Single-residue edits to an antibody Fv directed at a DUF4326 domain-containing protein

Target, a DUF4326 domain-containing protein from Micromonosporaceae (possibly a single domain of it): MGAQSRVRVQGDLYHPVVPSGAVYVGRQGFGLRRSPWANPFSLRSHDRAEALRLYRQWLVGQPALVERARQELAGKQLACWCHVEDACHADVLAEIIG

Starting Fv: VH: EVQLVQSGAEVKKPGASVKVSCKASGYTFIFSLMHWVRQAPGQGLEWIGGIDPSTGHAFYRRKFQGRVTMTADTSTSTVYMELSSLRSEDTAVYYCARLILGEFLLDYWGQGTLVTVSS VL: DVQVTQSPSSLSASVGDRVTITCRSSESLLAYDGINYLSWYLHKPGKAPQLLIYEASSRVSGVPDRFSGSGSGTDFTLTISSLQPEDFATYYCQQYNPYPFTFGQGTKVEIK

Binder residues carry the prefix VH or VL, and target residues have none. Numbering runs sequentially along each chain and follows no antibody scheme.

The site consists mostly of loops. It offers hydrophobic side chains (L13, Y14, F30, W81), several arginines (R8, R27, R33, R34, R44) and a polar, acidic stretch (H83, E85, D86). All structures and effects on binding described here come from computation, not experiment. Each round makes one edit to the baseline, the best design so far, which is initially the starting Fv.

Round 1. VL V60A trims a CDR-L2 valine that rests against R44. Predicted affinity decreases, and the valine stays. The variant yields no reliable bound structure, so lost packing against R44 is only a plausible explanation.

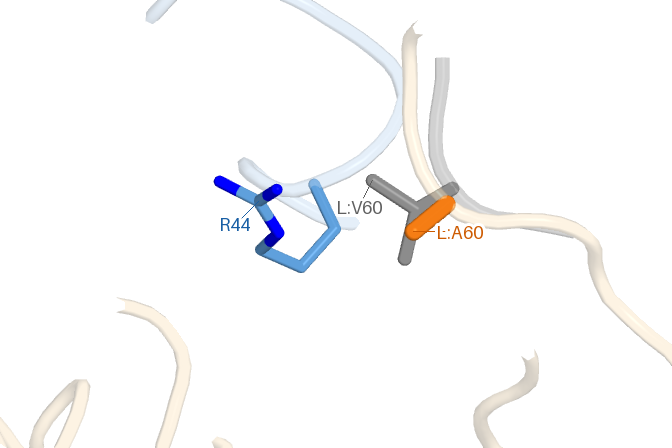
VL V60A beside R44, with the old side chain in gray, the new one in orange and the target in blue. Throughout, dashed lines are the polar contacts of just the one model drawn; the description keeps to bonds found in a majority of the models.

Round 2. VL Y99M replaces a CDR-L3 tyrosine lying against Y14 and F30. Predicted affinity increases sharply, and the edit enters the baseline. Methionine keeps both contacts and also reaches L13. Elsewhere, VL N97 gains a hydrogen bond to the F30 backbone, while VH F104 loses contact with G29. A flexible, nonpolar chain probably fits this hydrophobic cluster better than a rigid phenol ring.

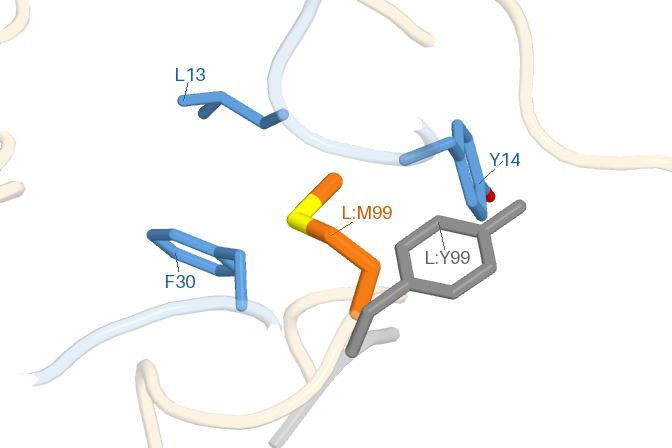
VL Y99M with L13, Y14 and F30.

Round 3. In the baseline, VH F59 of CDR-H2 spans D12, L13 and Y14, and VH F59V exchanges its ring for a small branched group. The predicted effect is negative, so the edit is dropped. Valine touches D12 and Y14 but misses L13, and the VL N97 hydrogen bond moves from the backbone of F30 to that of Q28. The smaller side chain seems to cover too little of this loop.

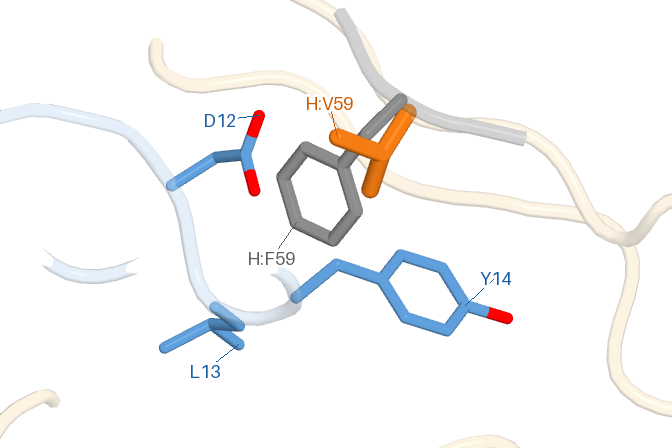
VH F59V with D12, L13 and Y14.

Round 4. VH E103S alters a CDR-H3 glutamate that lies against R27 and S42 and forms hydrogen bonds with S42 and the L43 backbone. A large decrease in predicted affinity follows, and the baseline stands. The complex cannot be modelled with confidence, but a short, neutral serine is unlikely to reproduce the carboxylate's bonds.

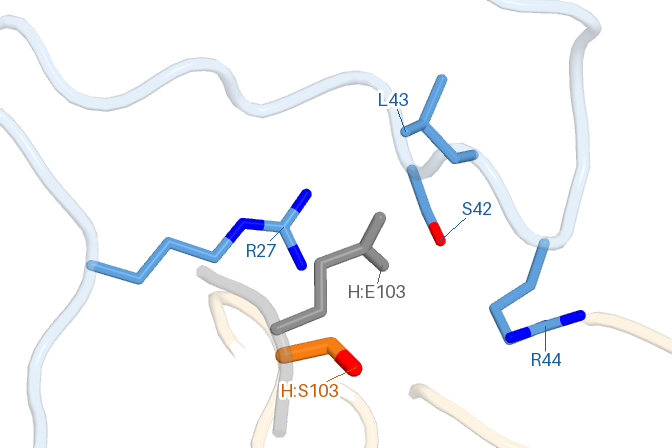
VH E103S with R27, S42, L43 and R44.

Round 5. VH G102E adds an acidic side chain in CDR-H3, where glycine only grazes R27 and W81. Predicted affinity increases, and the edit is carried forward. The glutamate contacts C82 and forms a hydrogen bond with H89, while VL N97 gains one to the Q28 backbone. The benefit probably comes from reaching a polar partner unavailable to glycine.

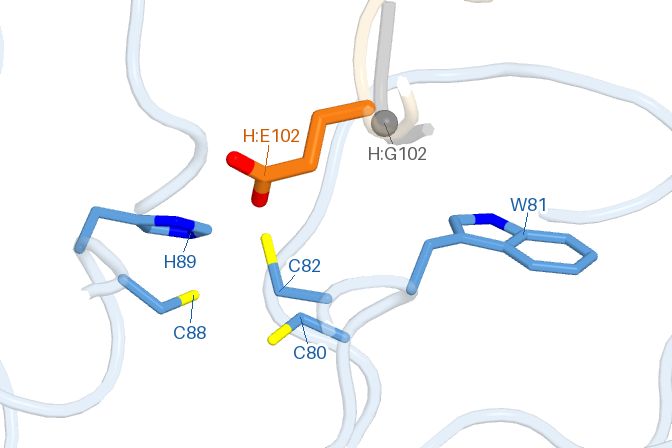
VH G102E with C80, W81, C82, C88 and H89.

Round 6. VL S61L changes a CDR-L2 serine that touches S45 and shares a backbone-to-backbone hydrogen bond with R44. Predicted affinity is essentially unchanged, and serine is retained. Leucine preserves both interactions, although VL N97 loses its bond to Q28. The tolerance may reflect a main-chain bond that needs no particular side chain.

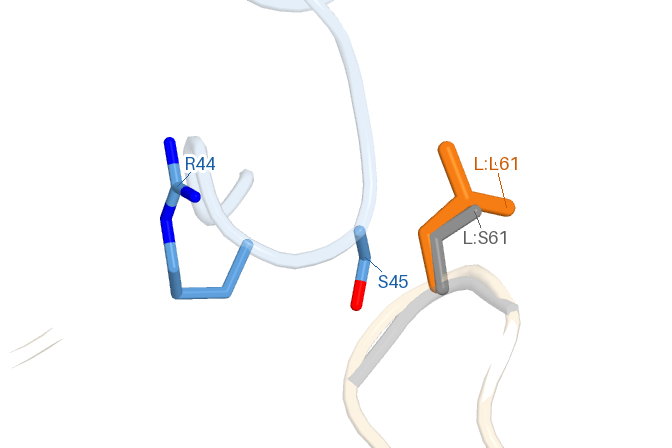
VL S61L with R44 and S45.

Round 7. VH E103D removes one methylene from the glutamate bonded to S42 and the L43 backbone. Predicted affinity decreases, leaving the baseline as it is. Aspartate trades those bonds for a salt bridge with R44, and VH L105 replaces VH I100 against that arginine. VH E102 also leaves H89, pairing with R48 but approaching the like-charged D86. Taken with round 4, this suggests that the position needs length as well as charge.

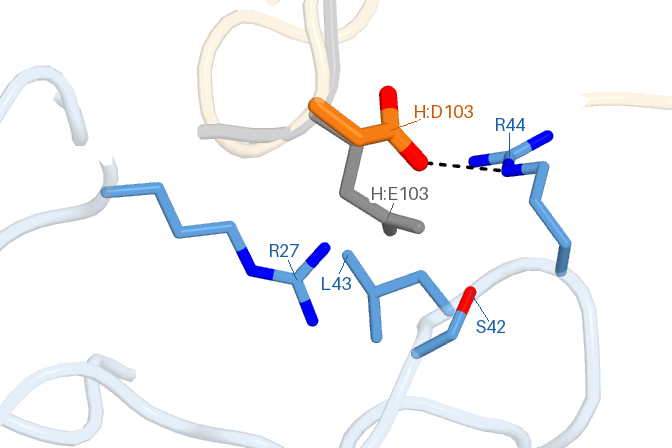
VH E103D with R27, S42, L43 and R44.

Round 8. VH F59K puts a flexible cation in place of the ring covering D12, L13 and Y14. The predicted effect is strongly negative, and phenylalanine remains. Lysine keeps only Y14. VH H35, VH L101 and VH F104 gain contacts, but VH I30 loses H83, and VH F31 loses E85 and D86. As with valine, reduced coverage of the loop is a likely cause, here apparently compounded by a wider shift of the interface.

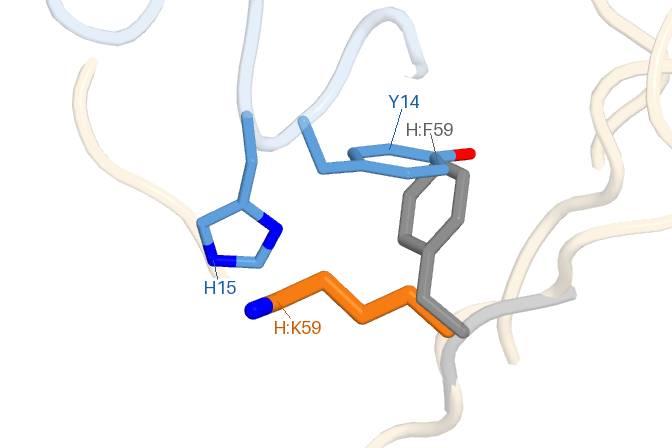
VH F59K with Y14 and H15, the previous binder superimposed on the new pose.

Round 9. VL F101A removes a CDR-L3 ring that sits against F30. Predicted affinity decreases, and the edit is set aside. Alanine makes no consistent contact with the target. VH L99 picks up L13, and VH E102 again exchanges H89 for R48, near D86. Loss of aromatic packing with F30 is the simplest interpretation.

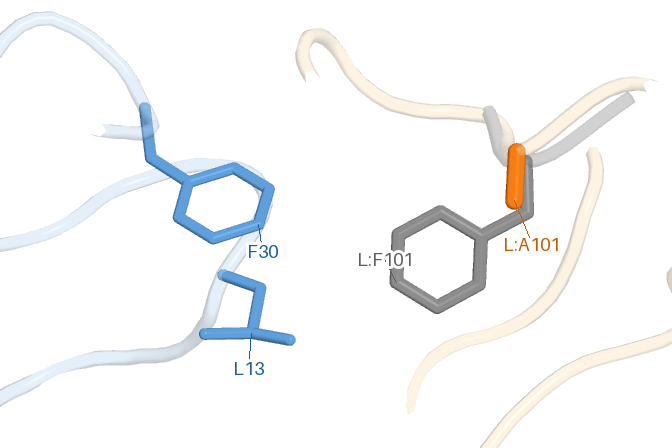
VL F101A with L13 and F30.

Round 10. The CDR-H1 ring of VH F31 lies across H83, E85 and D86, and VH F31N substitutes a small amide. Predicted affinity decreases greatly, so the baseline is kept. Asparagine touches D86 and forms a hydrogen bond with it, but reaches neither H83 nor E85. Even on this polar stretch, broad packing appears to be worth more than one added hydrogen bond.

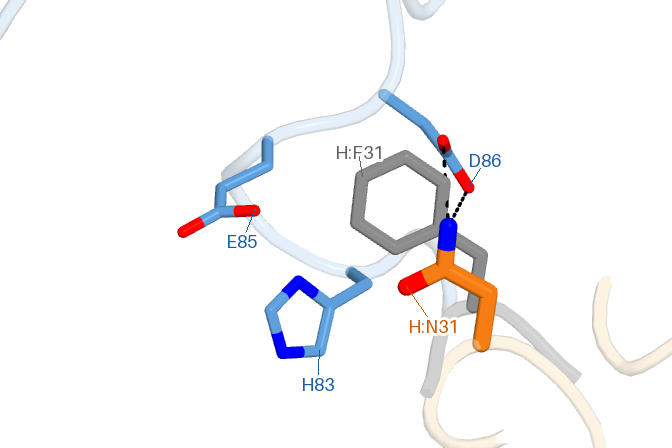
VH F31N with H83, E85 and D86.

Round 11. VH D52S neutralizes the CDR-H2 aspartate that forms a salt bridge with R8. The predicted effect is large and negative, and the aspartate stays. No dependable binding geometry emerges, so the importance of the charge pair is inferred from the baseline structure.

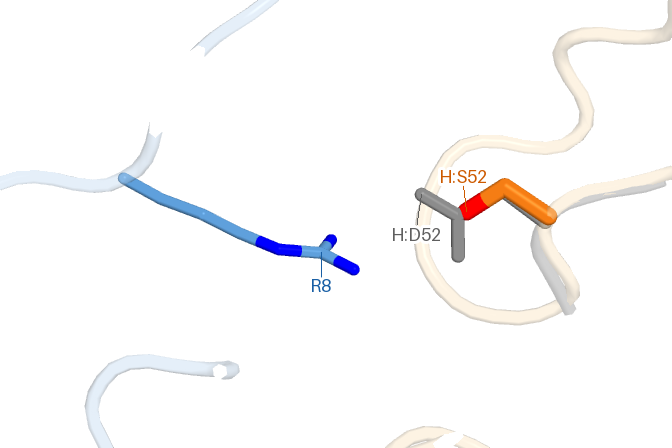
VH D52S with R8, the variant superimposed on the earlier design's pose.

Round 12. VL R59L replaces a CDR-L2 arginine that only brushes S45. The predicted effect is neutral, and the edit is not adopted. Leucine is equally marginal to S45, suggesting that this side chain contributes little to the interface.

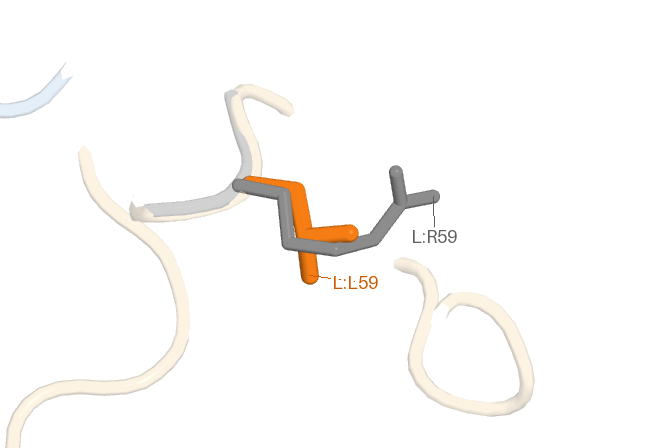
VL R59L, with no target residue near enough to be drawn.

Round 13. VL P98V exchanges a CDR-L3 proline in glancing contact with F30. Predicted affinity increases, and this variant becomes the baseline. Valine also scarcely meets F30. VL Y37 now rests against Q28, while the backbones of VL Y32 and VL D33 lose hydrogen bonds to Q28 and VH L33 loses L13. These contacts do not readily explain the gain, although removing proline may let the loop settle differently.

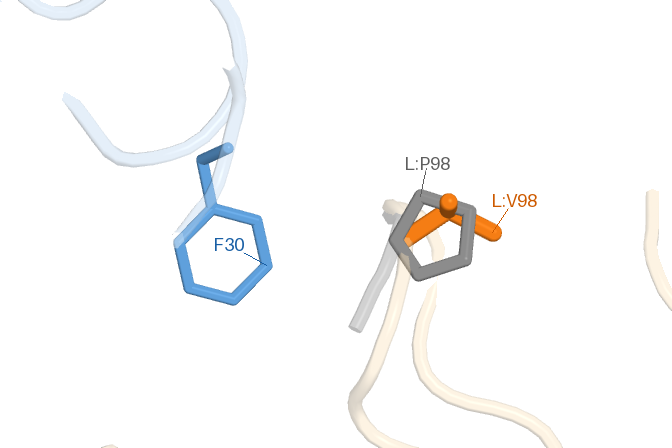
VL P98V with F30.

Round 14. VH E102R reverses the charge of the glutamate, which now lies against W81 and forms hydrogen bonds with the W81 backbone and H89. Predicted affinity decreases steeply, and glutamate is retained. Arginine contacts C82 and bonds to the A87 backbone, but sits close to R48. Repulsion and the loss of the glutamate's bonds probably both contribute.

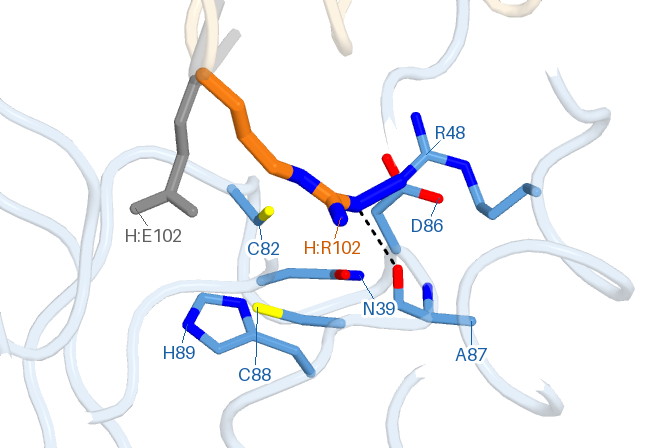
VH E102R with nearby residues including R48, C82, A87 and H89.

Round 15. VH H35W enlarges a CDR-H1 histidine that hardly reaches L13. The predicted effect is negative, and histidine stays. Tryptophan does pack against L13, and VH E102 gains a salt bridge with R48, but VH I100 loses R44. The bulky indole may displace CDR-H3 at a cost exceeding the added contact.

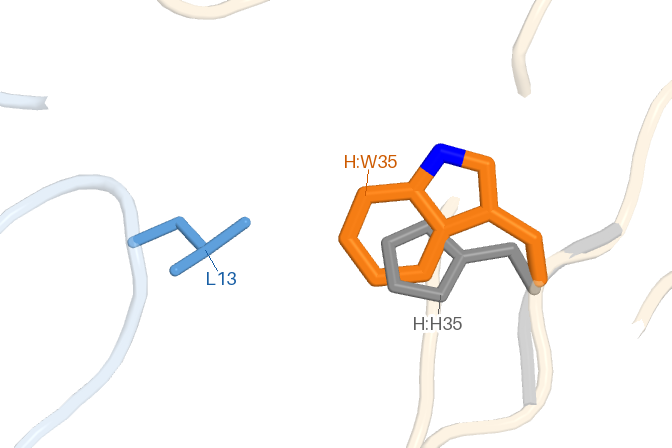
VH H35W with L13.

Round 16. VL D33M places a nonpolar chain where a CDR-L1 aspartate touches Q28 and R34. Predicted affinity decreases, and the edit is discarded. Methionine keeps only R34, while VL Y37 gains a hydrogen bond to the Q28 backbone. Losing the Q28 contact, along with a negative charge beside an arginine, may account for the result.

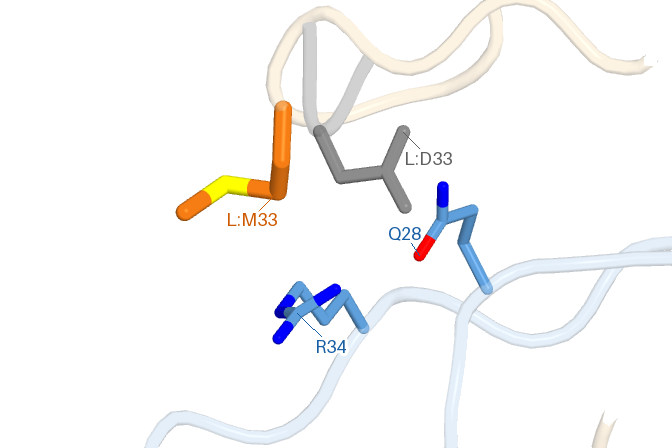
VL D33M with Q28 and R34.

Round 17. VH E102Y substitutes an aromatic ring for the glutamate bonded to the W81 backbone and H89. The predicted effect is strongly negative, and the baseline holds. The variant cannot be placed reliably on the target. Since glycine, arginine and tyrosine all trail glutamate, the site probably prefers a carboxylate and accommodates larger groups poorly.

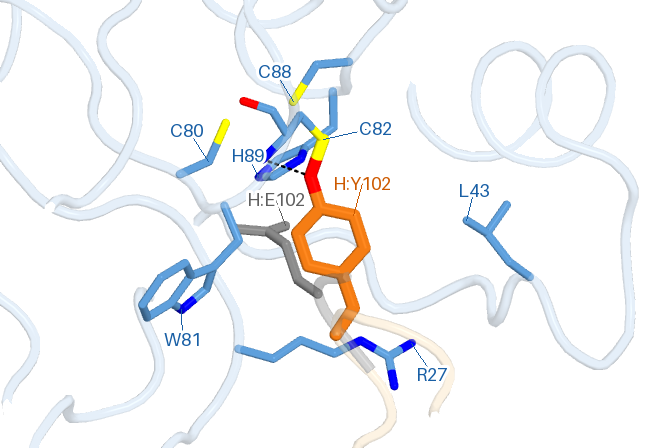
VH E102Y with nearby residues including R27, W81, C82 and H89.

The best design overall combines VL Y99M, VH G102E and VL P98V. Its predicted affinity is far higher than that of the starting Fv, and its interface is modelled with confidence.

Final Fv: VH: EVQLVQSGAEVKKPGASVKVSCKASGYTFIFSLMHWVRQAPGQGLEWIGGIDPSTGHAFYRRKFQGRVTMTADTSTSTVYMELSSLRSEDTAVYYCARLILEEFLLDYWGQGTLVTVSS VL: DVQVTQSPSSLSASVGDRVTITCRSSESLLAYDGINYLSWYLHKPGKAPQLLIYEASSRVSGVPDRFSGSGSGTDFTLTISSLQPEDFATYYCQQYNVMPFTFGQGTKVEIK

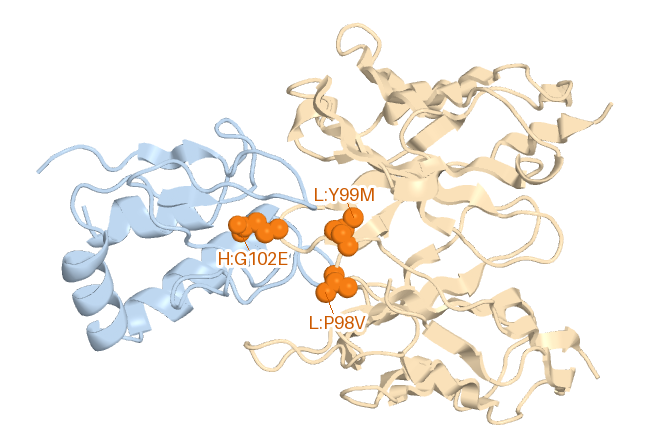
The final complex, with the target in pale blue, the binder in pale orange and the side chains that differ from the start as orange spheres.

Against this target, the predictions favor well-fitted nonpolar cover over L13, Y14 and F30: methionine at VL 99 and phenylalanine at VH 59 and VL 101. They also favor phenylalanine at VH 31, across H83, E85 and D86. Valine is preferred to alanine at VL 60, beside R44, and to proline at VL 98, where its role seems indirect.

The polar contacts call for precisely placed acids: aspartate at VH 52 for R8 and at VL 33 near Q28 and R34, and glutamate at VH 102 for W81 and H89 and at VH 103 for S42 and L43. VL 59 and VL 61 accept leucine without predicted benefit. The predictions argue against shortening VH E103, removing these negative charges, replacing the three phenylalanines with small or polar residues, or adding bulk at VH 35 or beyond glutamate at VH 102, even where the substitute makes a new contact.